Tuning a nanobody against an EfeO-type cupredoxin-like protein

The target was an EfeO-type cupredoxin-like domain-containing protein from a Deltaproteobacteria bacterium.

Target sequence: MRFAARSLWLASPALASLLFACAIGGQPEHSRTQGFTDERSAVQVVSAKIGAKNVFVPSTIVLTAGTGRVLSVFNDTDTPHGFKIPALGVETVLQPGQETKIELPPLEGGHIYEINCHLHPAHRHATLVVLDAK

Starting nanobody, numbered sequentially along the chain: EVQLVESGGGLVQAGGSLRLSCAASGSDVSINDTGWYRQAPGKQRVVVASIFSVGIIDYSNSVKGRFTISRDNAKNTVYLQMNSLKPEDTAVYYCWLLDDDDEDYWGQGTQVTVSS

Predicted starting complex, target first:
Amino acid sequence: MRFAARSLWLASPALASLLFACAIGGQPEHSRTQGFTDERSAVQVVSAKIGAKNVFVPSTIVLTAGTGRVLSVFNDTDTPHGFKIPALGVETVLQPGQETKIELPPLEGGHIYEINCHLHPAHRHATLVVLDAK
Amino acid sequence: EVQLVESGGGLVQAGGSLRLSCAASGSDVSINDTGWYRQAPGKQRVVVASIFSVGIIDYSNSVKGRFTISRDNAKNTVYLQMNSLKPEDTAVYYCWLLDDDDEDYWGQGTQVTVSS
């Protein structure tokens, strides 16, 4: 089925104009960067299917130590996916076509954490790297 | 080759119940992710319920408490019990399987029509 296909149509590029999603309420989906409601402190991650593989993009996320970090994860597929960071106690289900905002616990520097999908064992992992604040 | 065959759809009055079945062949429902999607006229196909290989079950908010997904591994079959049906549940329901290589497979669909 093609939807799982990439692209259902989403992402024409950057339609800058499109900070769209940001657009009003309630809608929608569209290009890769669209579908996020912008929060300046949030780091954006997409769960997507590229080729035949489920991945998180970017696959490496770098943060500095501290509190108040938020990840904004958009599931750009038509299938639920897991988002889990075992060492940080983070676990949630990403619903298709929706943005999920995840508040991280306080982060200590000098750590590398695995991000995985607890629903699909074959889903490719991502990595969260936390650097010292100084 | 993986094949999924749905059955159990039909016409039912609001408040009624239906049970959908999806018989799988060529792949084992016990070790893959399975689920039900639906597509209402003019709408995109959306997930309704999933049962993942790891044993976790997920429902969309619109059906929680009314629908129950289950599987019978000996019969290689996935079920969707639909209770308290509403007109907005009217759709073609598709069985879905995701294998360990992330390949999607879909059934042909079975129509569910809920009259008010």

All structures and binding effects here were computed, and none was tested by experiment.

The first mutant, S50->G in the binder's CDR2, was predicted to bind more weakly than the starting design. Serine had only grazed target P80, yet with glycine the binder could not be placed reliably. So faint a contact explains little, though glycine may have loosened the backbone.

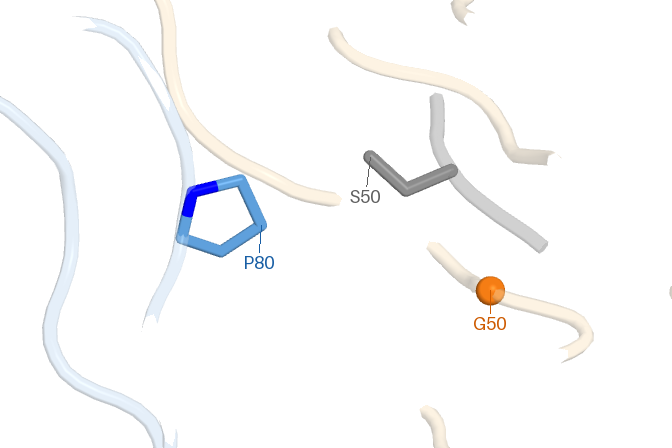
S50->G beside target P80, with the old side chain gray, the new one orange and target residues blue. Throughout, dashed lines are the polar contacts of just the one model drawn; the text counts only contacts that most of the models share.

I56->K, also in CDR2, was expected to be detrimental to binding. Isoleucine had rested against target L119, and the lysine mutant had no dependable binding position. A charged side chain was probably a poor partner for that leucine.

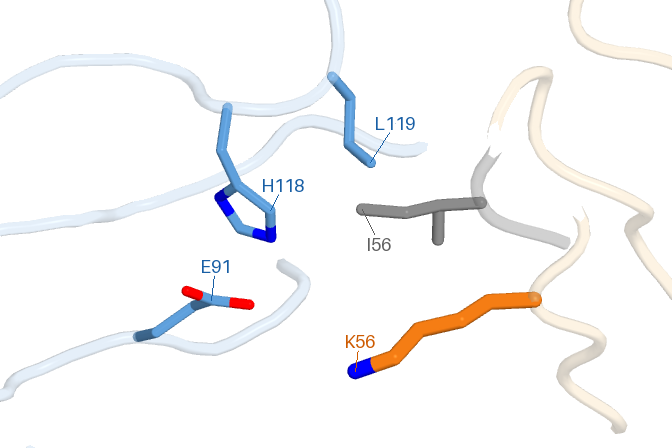
I56->K with target E91, H118 and L119.

Carrying S53->F in CDR2 and D102->E in CDR3, the nanobody was modeled as a weaker binder. S53 had brushed target L119 and P121, while D102 had hydrogen-bonded to target N54 and, through its backbone, K49. The new complex was uncertain, and neither replacement could be blamed alone.

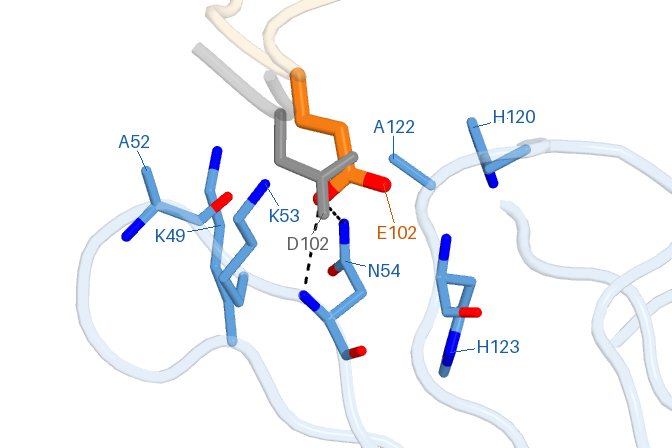
D102->E with target residues including K49, A52, K53 and N54.

Under F52->M in CDR2 and D104->L in CDR3, predicted binding was impaired. The pair removed an aromatic ring lying against target P80, L119 and H120, along with a salt bridge to target K49. No convincing arrangement emerged, and the two effects could not be separated.

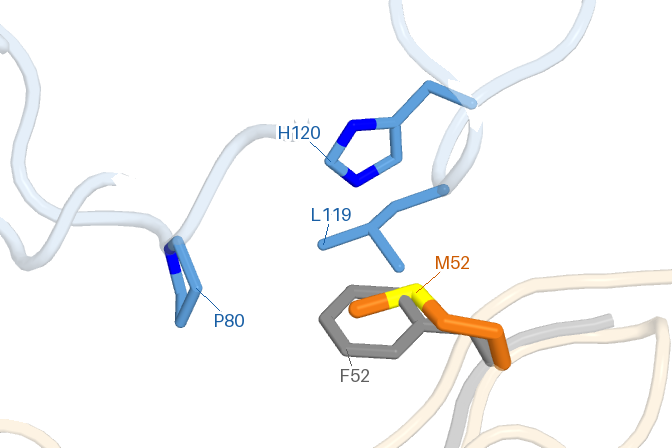
F52->M overlaid on the earlier pose, with target P80, L119 and H120.

The binder with I56->F was a weaker predicted hit than the working design, still the starting sequence. Its placement was unclear, although phenylalanine kept the position hydrophobic. Together with the lysine result, this suggested that target L119 suited isoleucine's compact, branched shape.

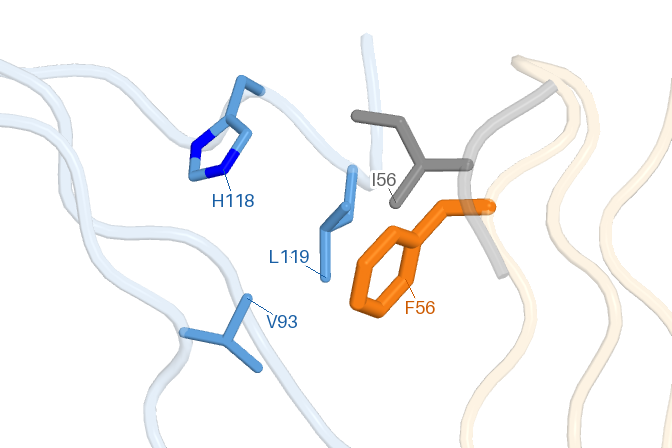
I56->F with target V93, H118 and L119.

D33->E in CDR1, combined with D102->Y, was expected to harm binding. D33 had touched and hydrogen-bonded to target H120, and D102 had bonded to target K49 and N54. Larger side chains may have disturbed either polar site, but the modeled complex was too uncertain to say which.

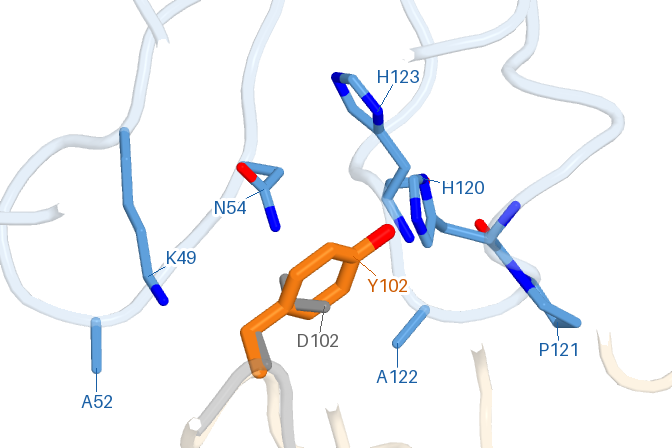
D102->Y overlaid on the earlier pose, with target residues including K49, N54 and H120.

With D102->R alone, the nanobody was predicted to be a weaker binder. Aspartate's bonds to target K49 and N54 gave way to an ill-defined interface. A long, positive side chain may have been unwelcome so near the target's lysine.

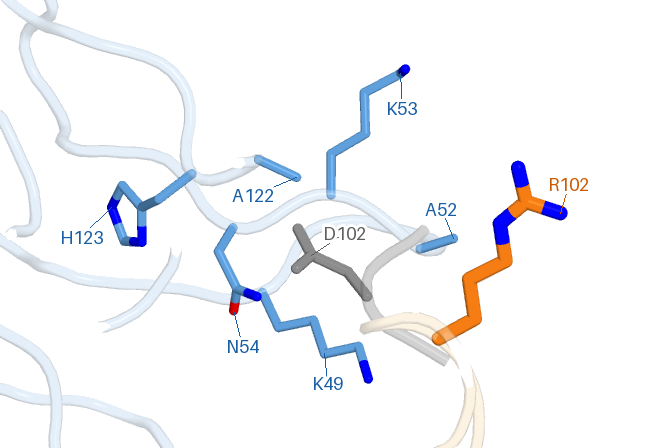
D102->R with target residues including K49, K53 and N54.

Under D102->E and D104->T, predicted binding improved greatly. E102 kept hydrogen bonds to target K49 and N54 and also leaned against K49. T104 gave up the salt bridge to that lysine and just reached target T79.

The binder shifted, bringing its V54 against target L119, its D58 against target V93 and its W96 against target P80. In exchange, binder D33 lost its packing with target H120, and binder Y37 lost its packing with target D78 and its hydrogen bond to T79. The new nonpolar contacts may have outweighed these losses. Both replacements entered the working design.

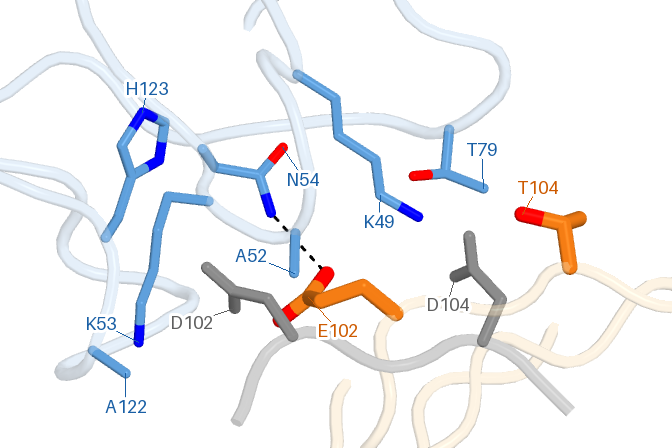
D102->E and D104->T with target residues including K49, N54 and T79.

The binder with S50->F and, in CDR3, E103->D was a far weaker predicted hit than the new working design. S50 had only skimmed target P80, as had E103 target K49, and the mutant found no clear seat. Those light contacts did not explain the drop, although a ring at position 50 might have crowded the interface.

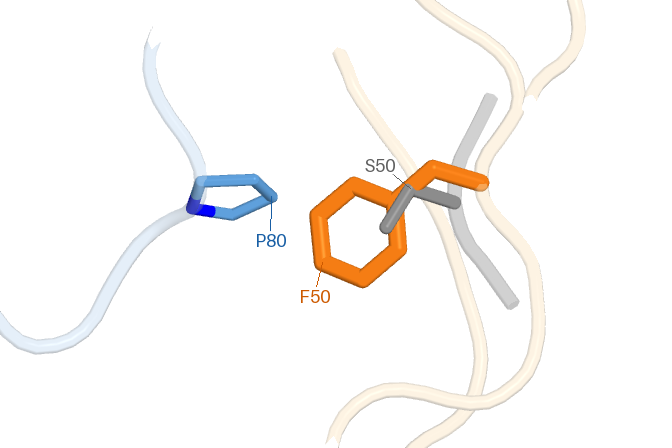
S50->F with target P80.

The reversal E102->D was expected to be neutral for binding. Aspartate made the same backbone hydrogen bond and packing contact with target K49, and the same bond to target N54. Because this mutant differed from the start only by D104->T, it pointed to threonine as the source of the earlier gain. The working design kept E102.

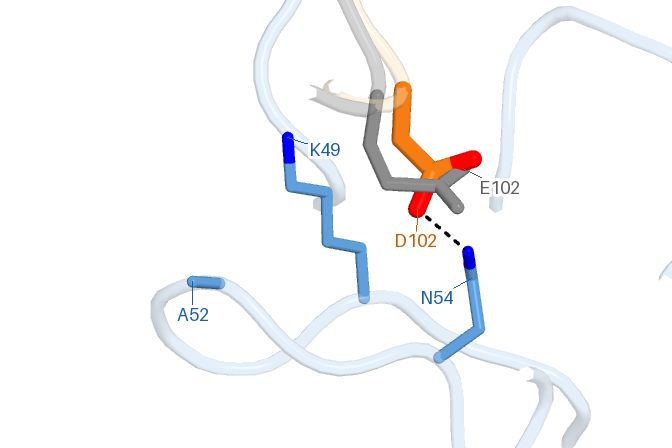
E102->D with target K49, A52 and N54.

Carrying T34->V in CDR1 and L98->Y in CDR3, the nanobody was modeled as a stronger binder. Leucine had lain against target T79. Tyrosine kept that contact, reached target H120 and hydrogen-bonded to target N54, a combination suited to a broad ring with a polar tip. Binder T104 also settled against target T79, while E102 lost its packing with target K49.

Position 34 made no consistent target contact before or after, so an indirect contribution could not be separated from the tyrosine's. Both replacements were carried forward.

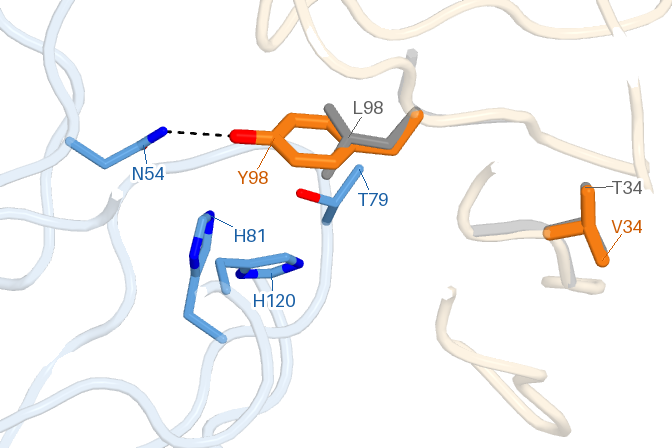
L98->Y and T34->V with target N54, T79, H81 and H120, the old binder overlaid on the new pose.

Under F52->S, computed binding was severely impaired. Phenylalanine had covered target P80 and L119, and with serine the complex was poorly defined. A small polar side chain presumably could not stand in for the ring on this hydrophobic patch.

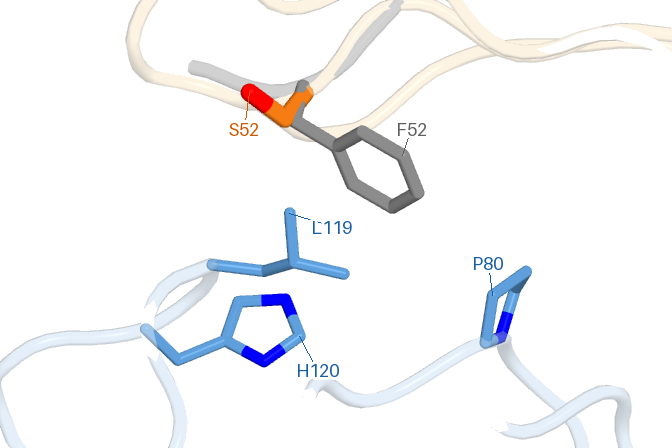
F52->S overlaid on the earlier pose, with target P80, L119 and H120.

The binder with V54->T in CDR2 and Y98->E was predicted to be a much weaker hit. Valine had touched target L119 and P121, but threonine held only P121. E98 kept the bond to target N54 and added a salt bridge to target K49, but lost tyrosine's contacts with T79 and H120.

As the binder moved, its E102 formed a salt bridge with target K53 and its Y37 leaned on target D78, while its D58, W96 and T104 each lost packing. The new charge pairs apparently did not repay the lost surface contact.

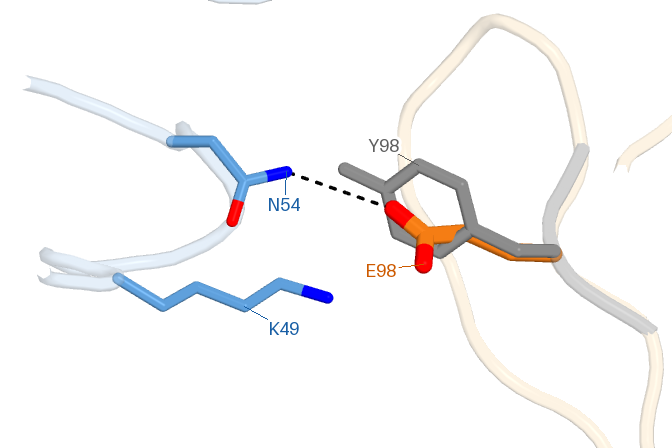
Y98->E with target K49 and N54, the old binder overlaid on the new pose.

Y98->R was expected to be detrimental relative to the working design. Arginine lay against target T79 and hydrogen-bonded to it and to the P80 backbone, but dropped tyrosine's contacts with target N54 and H120. The binder shifted, its Y37 meeting target P96 and its E102 bonding to target H120. Despite these additions, the flexible chain seemed to fit the site less well than the ring.

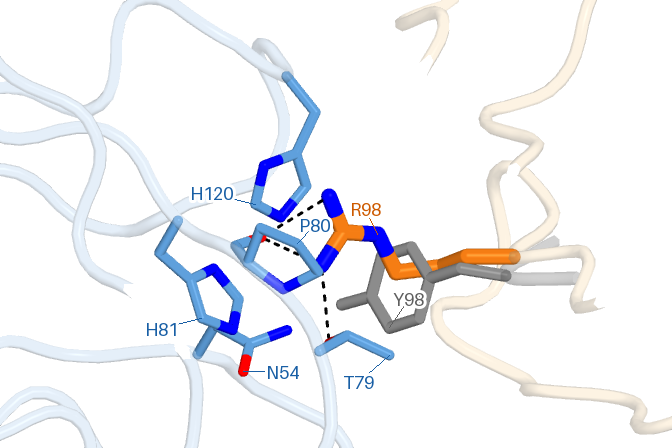
Y98->R with target N54, T79, P80, H81 and H120.

With S53->R, the nanobody was predicted to be a stronger binder. Serine had scarcely reached target L119, whereas arginine rested against target H120, with no other contacts changing. Its length and flat end group plausibly suited the histidine ring. R53 joined the working design.

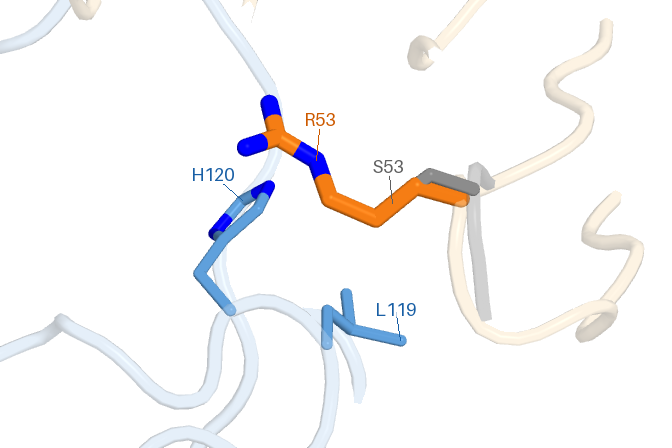
S53->R with target L119 and H120.

Under F52->N and R53->F, expected binding fell sharply. The replaced residues had covered target P80, L119 and H120, and no trustworthy complex was obtained without them. Their effects were confounded, but a ring at position 53 did not appear to make up for losing the one at 52.

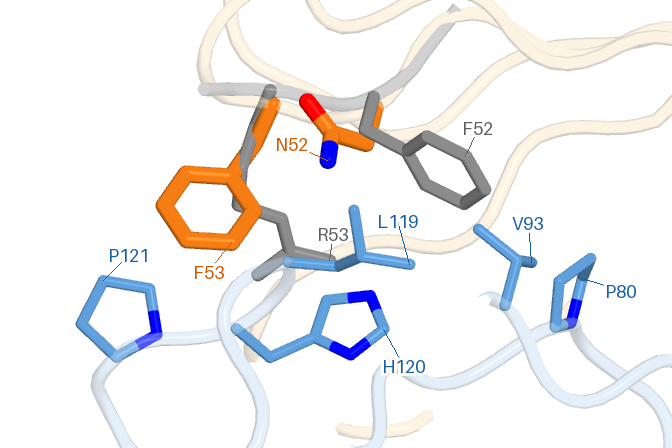
F52->N and R53->F overlaid on the earlier pose, with target residues including P80, L119 and H120.

The binder with E102->S was predicted to be comparable to the working design. Serine retained the bond to target N54 and the backbone bond to target K49, and also nestled against that lysine. A negative charge therefore seemed unnecessary here, though E102 stayed in place.

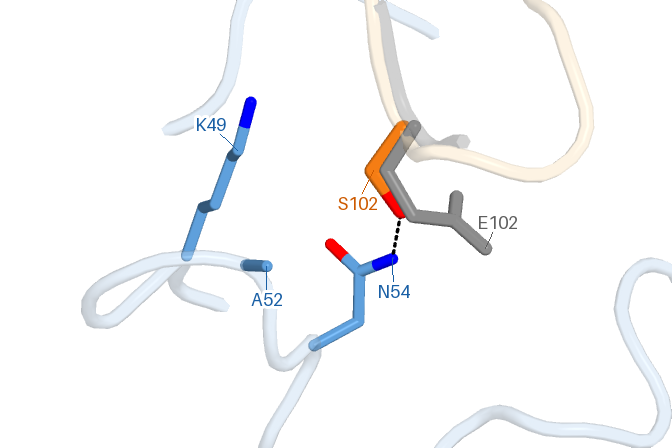
E102->S with target K49, A52 and N54.

F52->M together with V54->I was expected to be very damaging to binding. F52 had contacted target P80 and L119, and V54 had contacted target L119 and P121. The mutant's position on the target was unresolved. Both new residues were still hydrophobic, suggesting that shape mattered at one or both sites.

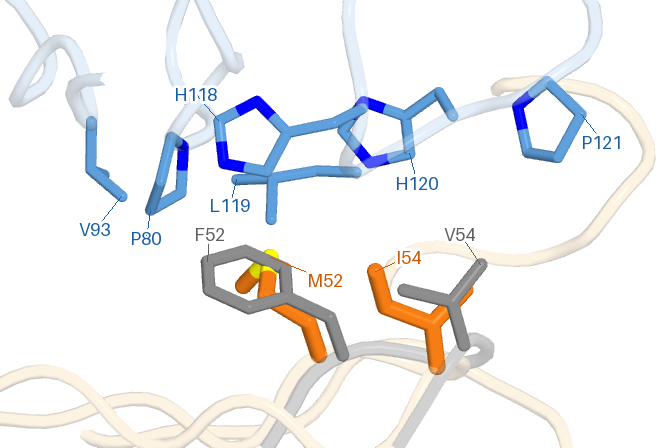
F52->M and V54->I with target residues including P80, L119 and P121.

The best design overall carried T34->V, S53->R, L98->Y, D102->E and D104->T. It was predicted to bind far better than the start, with a confidently modeled interface.

Final sequence: EVQLVESGGGLVQAGGSLRLSCAASGSDVSINDVGWYRQAPGKQRVVVASIFRVGIIDYSNSVKGRFTISRDNAKNTVYLQMNSLKPEDTAVYYCWLYDDDEETYWGQGTQVTVSS

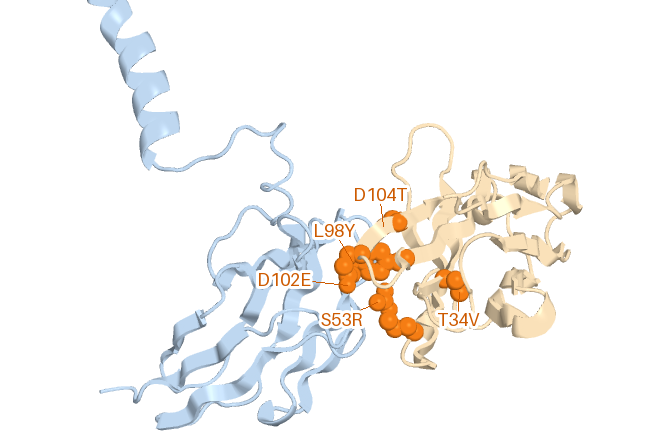
The final complex, with the target pale blue, the binder pale orange and side chains that differ from the start as orange spheres.

The predictions favored a binder that covered target P80, L119 and P121 with closely fitting hydrophobic side chains: phenylalanine at 52, valine at 54 and isoleucine at 56. Around target H120, they favored binder D33 for a hydrogen bond, arginine at 53 for reach, and tyrosine at 98, introduced alongside V34, to span target N54, T79 and H120. At binder position 104, threonine, which ended up against target D78 and T79 and bonded to D78, was preferred to a salt-bridging aspartate. Position 102 accepted aspartate, glutamate or serine, each bonding to target N54.

Binder Y37 and W106 at target D78, V47 at target P80 and P96, D58 at target V93 and Q95, and W96 at target T79 and P80 completed the interface, though none was varied. Among binder replacements, the predictions disfavored glycine at 50, lysine or phenylalanine at 56, arginine at 98 or 102, and every mutant that gave up F52. On this target, they generally preferred snug packing to additional salt bridges.